An aspartate stands out in the binding site on the target, a PAAR domain-containing protein, offering a negative charge on a surface rich in prolines and aliphatic side chains. The binder is a nanobody (VHH). All structures and effects on binding described here are computed rather than measured.

Target sequence: MIFDGDHTTVAGTVQAKATPFALDGRHIAHEDDAVFCPVCKTIGKIKCIGPRIPMTGPDGRRVALSDDLCVCKCPAPPLLIPSQHVMSVDV

Starting nanobody: QVQLVESGGGLVQPRGSLRLSCAASGFIVDNYQTSWYRQAPGKEREMVSTIARGSDYINYSDSVKGRFTISRDNAKNTVYLHMNSLKPEDTAVYYCNALRYRYNPWGQGTQVTVSS

Numbering runs sequentially along each chain and follows no antibody scheme. In the starting model, the aspartate, target D67, forms a salt bridge with binder R100 and a hydrogen bond with the backbone of binder Y101, both in CDR3. CDR1, CDR2 and framework residue M47 meet the target's P75–P77 loop, and CDR2 also covers target I49 and L69. Each mutant is compared with the parent sequence, meaning the best design up to that point.

## Q33W and L99G

The Q33W and L99G pair is worth a look, because it is predicted to impair binding severely. In the parent sequence, Q33 in CDR1 lies against target P77 and hydrogen-bonds to its backbone, while L99 in CDR3 contacts target L79. The mutant cannot be placed reliably on the target. A bulky indole at 33 or the missing side chain at 99 could be responsible.

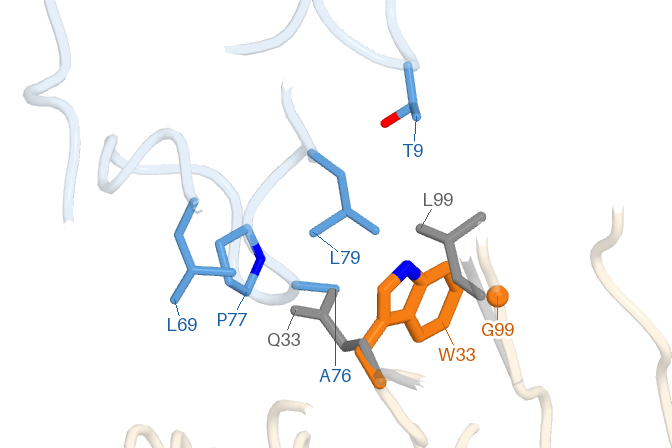
Q33W and L99G are laid onto the parent pose near target P77 and L79, with old side chains gray, new ones orange and target residues blue. Dashes in these pictures mark polar contacts in a single prediction; the text follows the consensus of the predictions, so the two can differ.

## Y101N and R102K

For Y101N with R102K, the predicted effect on binding is negligible. Binder N101 gives up the tyrosine's packing against target D67, I81, P82 and M87, but keeps the backbone hydrogen bond to D67 and adds a hydrogen bond to target H85. Position 102 moves from target M87 to I81. The new contacts may offset those lost, and the parent sequence stays.

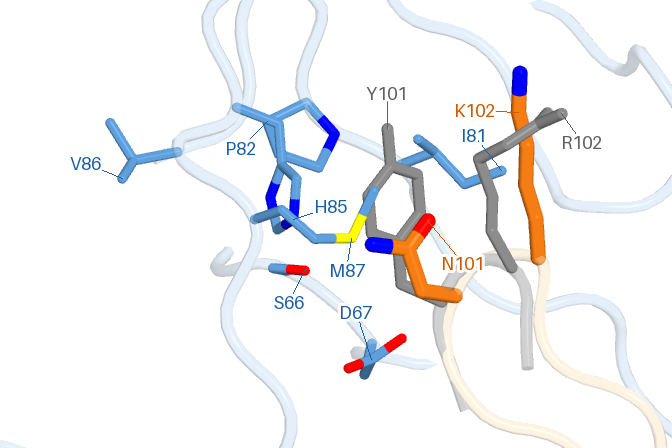
Y101N and R102K are shown with target D67, I81, H85 and M87.

## Y32K and Q33L

Carrying Y32K and Q33L, the binder is expected to attach far less firmly. Binder Y32 only grazes target V89, whereas the glutamine at 33 bonds to the backbone of target P77, which a leucine side chain cannot do. That loss is a plausible cause, but the mutant has no dependable bound model and the lysine may also contribute.

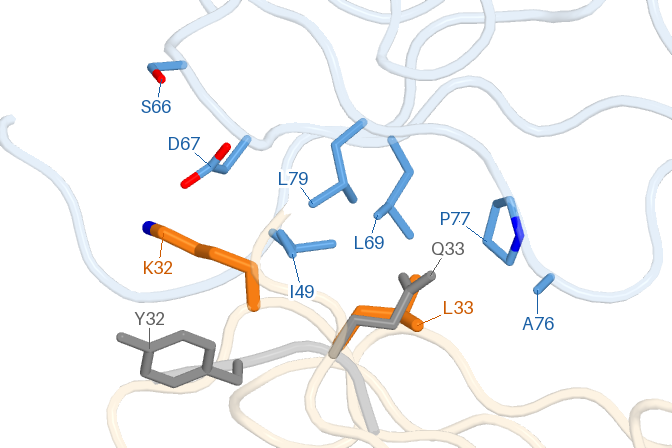
Y32K and Q33L appear with target L69, A76, P77 and L79.

## Y103N

Y103N merits attention because it improves predicted binding. The CDR3 tyrosine rests on target V89, while the smaller, polar asparagine makes no lasting contact with the target. The contacts therefore do not explain the gain. Y103N enters the parent sequence.

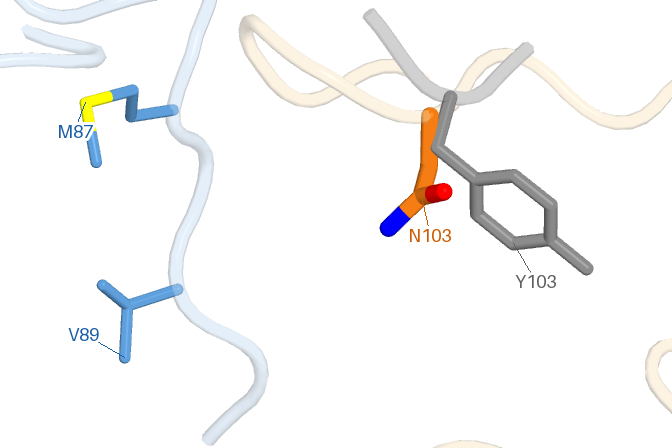
Y103N is shown beside target M87 and V89.

## Y101G

The computed effect of Y101G is strongly unfavorable. In the parent sequence, Y101 now sits against target S66, D67, I81 and P82 while its backbone bonds to D67. With glycine, no reliable binding geometry emerges. This single substitution shows that the position matters, probably because glycine both removes the packing surface and loosens the backbone that makes the hydrogen bond.

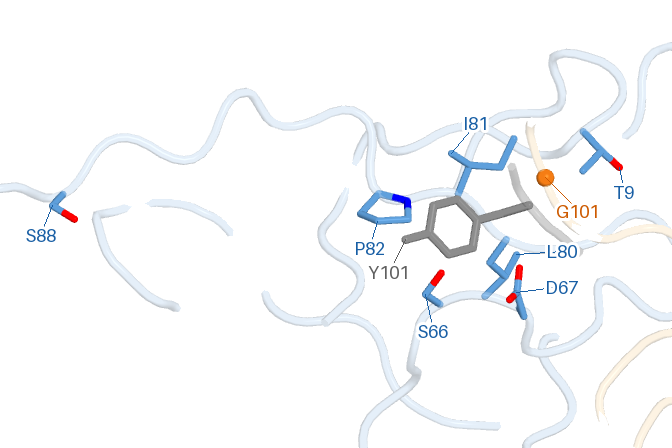
Y101G is shown among target S66, D67, I81 and P82.

## S35V and Y101I

With S35V and Y101I, the binder is predicted to hold the target much more weakly. Binder S35 only brushes target A76, while Y101 is well engaged around target D67 and I81. The mutant complex is too uncertain to assign contacts. A β-branched isoleucine may fit poorly in place of the flat ring, although a cost from the valine cannot be excluded.

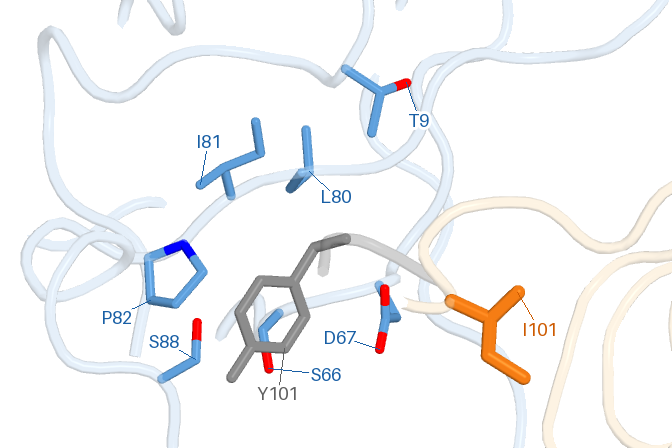
Y101I is overlaid on the parent pose near target D67, I81 and P82.

## Y57W and Y101T

Y57W with Y101T is of interest because it weakens modelled binding. In CDR2, W57 keeps the tyrosine's contacts with target L69, V71 and P77 but loses target K47. Binder T101 retains neither the packing nor the backbone hydrogen bond to target D67. The larger loss of contact is at 101, though the two effects are not separated.

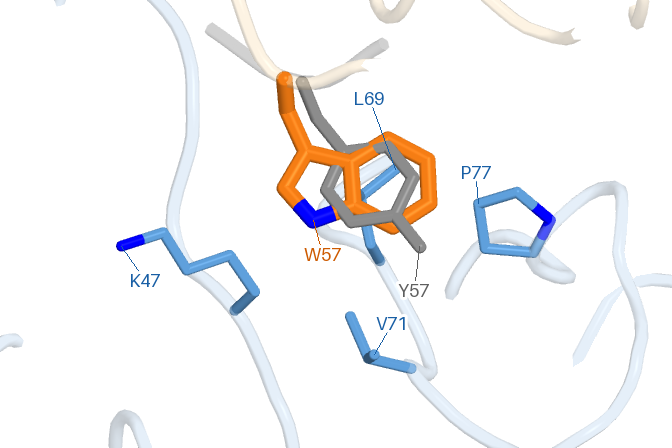
Y57W is shown with target K47, L69, V71 and P77.

## S35R and T50F

For S35R with T50F, the prediction for binding is favorable. Where serine scarcely reaches target A76, binder R35 packs against it and hydrogen-bonds to the backbone of target P77. Binder F50 extends the threonine's contact from target A76 to P77 as well. The chemistry plausibly suits a proline-rich loop, whose carbonyls accept hydrogen bonds and whose rings stack well against aromatics.

Binder A52, R53 and Y57 also gain contacts with target I49, while R53 loses its salt bridge to target D68 and Y57 leaves target V71 and P77. Both substitutions are carried forward, with their separate contributions unknown.

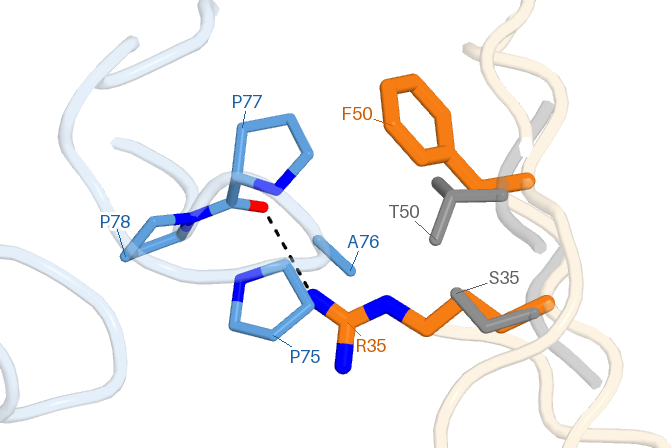
S35R and T50F are shown along target P75, A76, P77 and P78.

## L99I

Carrying L99I, the binder is expected to attach about as firmly as before. Leucine and isoleucine both lie against target L79, so this hydrophobic contact appears to tolerate either branching pattern. The parent sequence keeps its leucine.

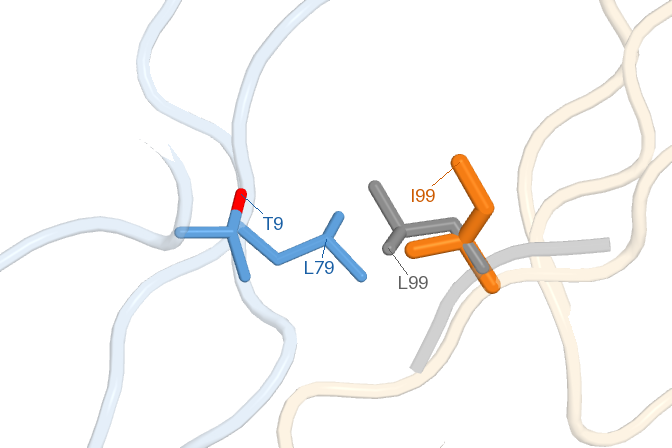
L99I is shown with target T9 and L79.

## I28F and Q33A

I28F with Q33A deserves a look because it sharply reduces predicted binding. Neither residue at binder position 28 engages the target steadily. Alanine at 33 loses both the packing and the hydrogen bond with target P77, and binder R35 loses its bond to the same backbone. Binder S55 and Y57 also leave target I49. The glutamine may help seat its neighbors, although I28F could share the blame.

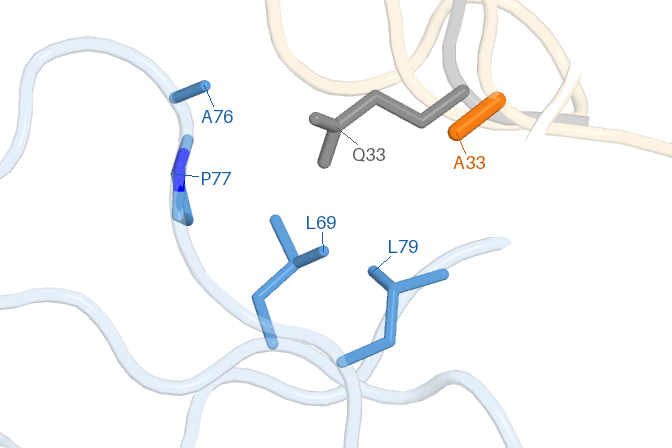
Q33A is shown near target L69, A76, P77 and L79.

## R35L and Y101M

The modelled effect of R35L with Y101M is highly unfavorable. Binder L35 lacks the arginine's hydrogen bond to target P77 and hardly reaches target A76, while binder M101 makes no persistent contact. The nanobody shifts, and its Q33 moves from target P77 to L79 and the D67 backbone. Weakening two anchoring points at once probably allows this slip.

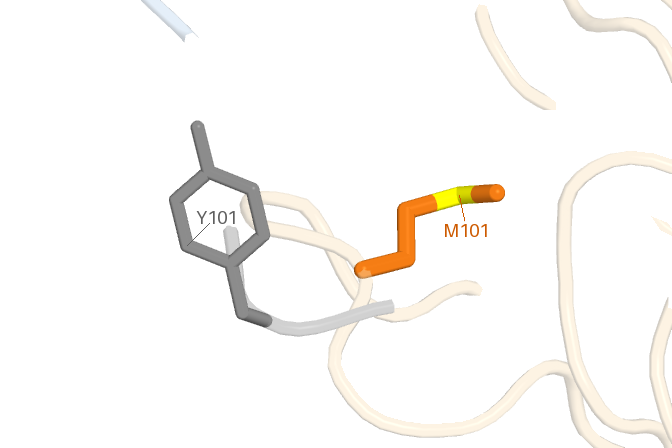
Y101M is shown with the parent binder laid onto the new pose and no target residue close enough to draw.

## S55Y

With S55Y, the binder is predicted to attach less firmly. The CDR2 serine contacts target I49, and tyrosine keeps that contact while adding target G50. The wider contact does not account for the decline, though a large ring may be awkward to accommodate beside this target loop.

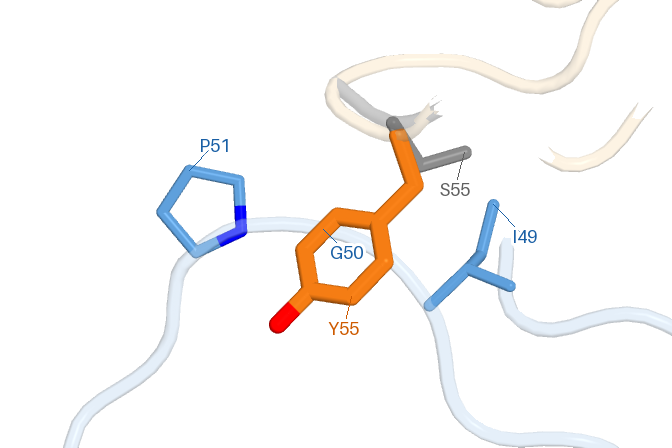
S55Y is shown beside target I49, G50 and P51.

## Y32F and S55R

Y32F with S55R is notable because it impairs computed binding. Binder position 32 has no stable target contact before or after. Arginine at 55 loses the serine's contact with target I49, and binder A52 and Y57 lose theirs too. Together with S55Y, this suggests that a small residue suits position 55, though Y32F is not tested alone.

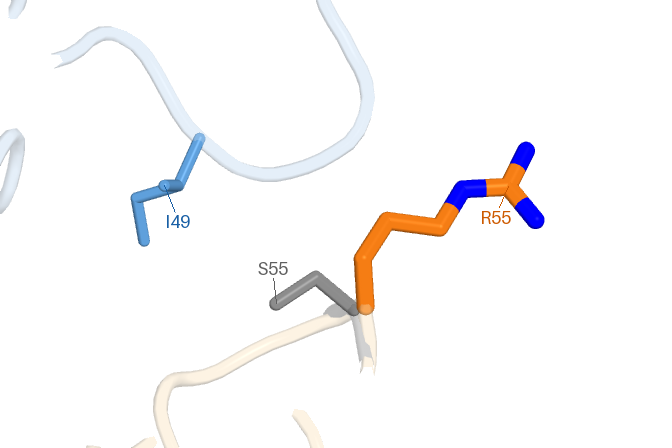
S55R is shown with target I49.

## Y32F and Y101W

For Y32F with Y101W, the binding prediction is strongly unfavorable. Binder Y32 makes no steady contact in the parent sequence, whereas Y101 fits against target S66, D67, I81 and P82. The mutant has no trustworthy placement. Because the preceding mutant still docks with Y32F, suspicion falls on the tryptophan, which may be too large for this site.

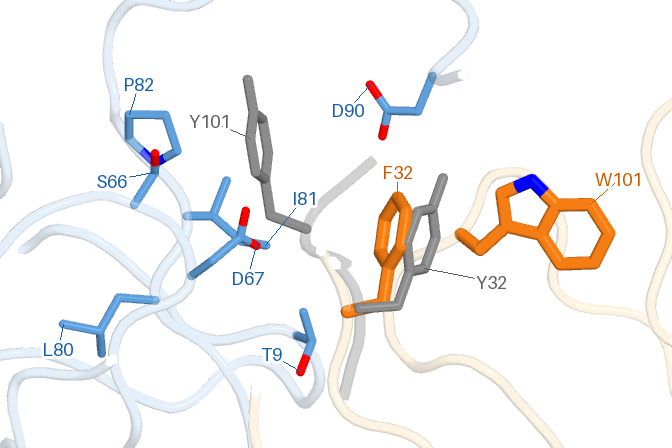
Y101W and Y32F are overlaid on the parent pose near target S66, D67, I81 and P82.

## Y32M and G54P

Carrying Y32M and G54P, the binder is expected to attach far more weakly. Binder Y32 has no regular partner and G54 only skims target G50 and P51, yet the mutant yields no convincing complex. Lost contacts explain little here. Proline may forbid a CDR2 backbone shape that glycine allows, or the aromatic ring at 32 may support the binder's own loops.

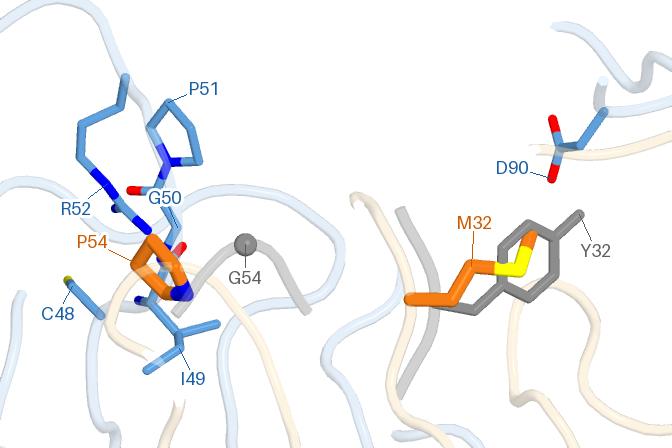
G54P and Y32M are overlaid on the parent pose near target I49, G50, P51 and R52.

## F27W and L99T

F27W with L99T is worth noting because it lowers predicted affinity. Binder F27 has no steady contact in this parent sequence, and tryptophan gains none. Threonine at 99 still meets target L79 but offers less hydrophobic surface. Elsewhere, binder Q33 loses its hold on target P77, and binder R53 its hydrogen bond to the target I49 backbone, so the cost may be partly indirect.

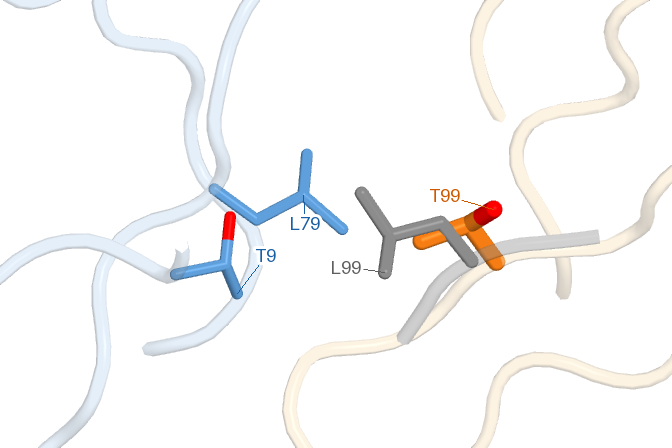
L99T is shown with target T9 and L79.

## L99I and N103R

The computed effect of L99I with N103R is favorable. Binder I99 keeps the contact with target L79 and adds target T9. Binder R103 just reaches target D90, where asparagine has no steady partner. Since L99I alone is neutral, the gain seems to need R103, by itself or with I99, perhaps through loose attraction to the aspartate. Both substitutions join the parent sequence.

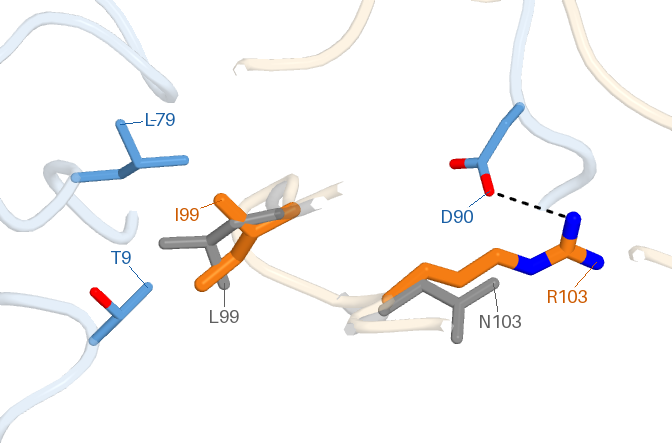
L99I and N103R are shown with target T9, L79 and D90.

## R100P

With R100P, the binder is predicted to attach much less firmly. In the parent sequence, R100 lies against target D67 and forms salt bridges with target D67 and D90. The mutant cannot be positioned with confidence. Proline removes the positive charge and constrains the backbone next to binder Y101, and either change could explain the loss.

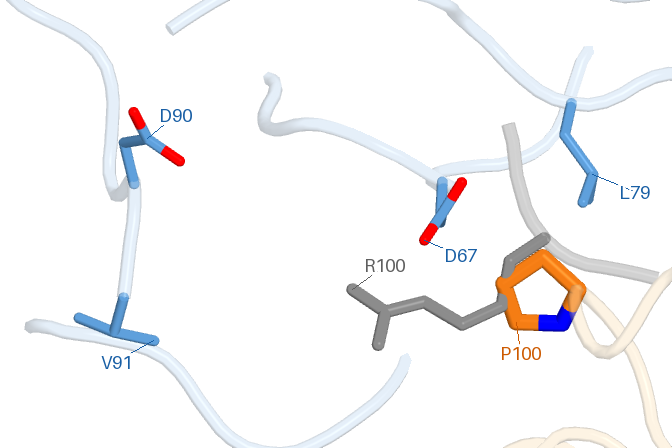
R100P is shown with target D67, L79, D90 and V91.

## Final design and target preferences

The best design carries S35R, T50F, L99I and Y103R, the last by way of asparagine. Its predicted binding is far better than that of the starting nanobody, and its interface is modelled with confidence.

Final sequence: QVQLVESGGGLVQPRGSLRLSCAASGFIVDNYQTRWYRQAPGKEREMVSFIARGSDYINYSDSVKGRFTISRDNAKNTVYLHMNSLKPEDTAVYYCNAIRYRRNPWGQGTQVTVSS

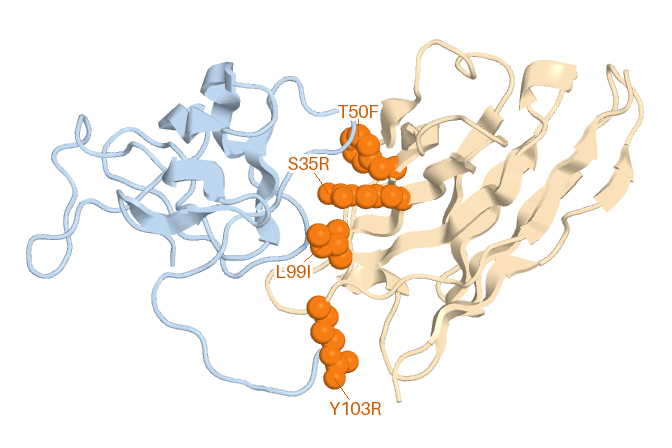
The final complex shows the target in pale blue and the binder in pale orange, with side chains that differ from the start as orange spheres.

The predictions favor a binder anchored at target D67 and at the proline-rich loop. In CDR3, they favor arginine at 100 to pair with target D67 and D90, and tyrosine at 101 to cover target I81 and P82 while its backbone bonds to D67. Leucine or isoleucine at 99 suits target L79, and arginine at 103 is preferred alongside I99. At target A76 and P77, the preferred set is the long hydrogen-bond donors Q33 and R35 with the aromatic F50. A small residue at binder position 55 suits target I49.

The predictions argue against proline at binder position 100, bulky residues at 55 and, on the evidence of paired substitutions only, replacing Q33 or putting proline at 54. They also discourage replacing Y101: only the mutant with N101 and K102, which keeps the backbone hydrogen bond, matches its parent sequence. Added contact alone is a poor guide, since tyrosine at either 55 or 103 touches more of the target than a smaller polar residue does, yet gives weaker predicted binding.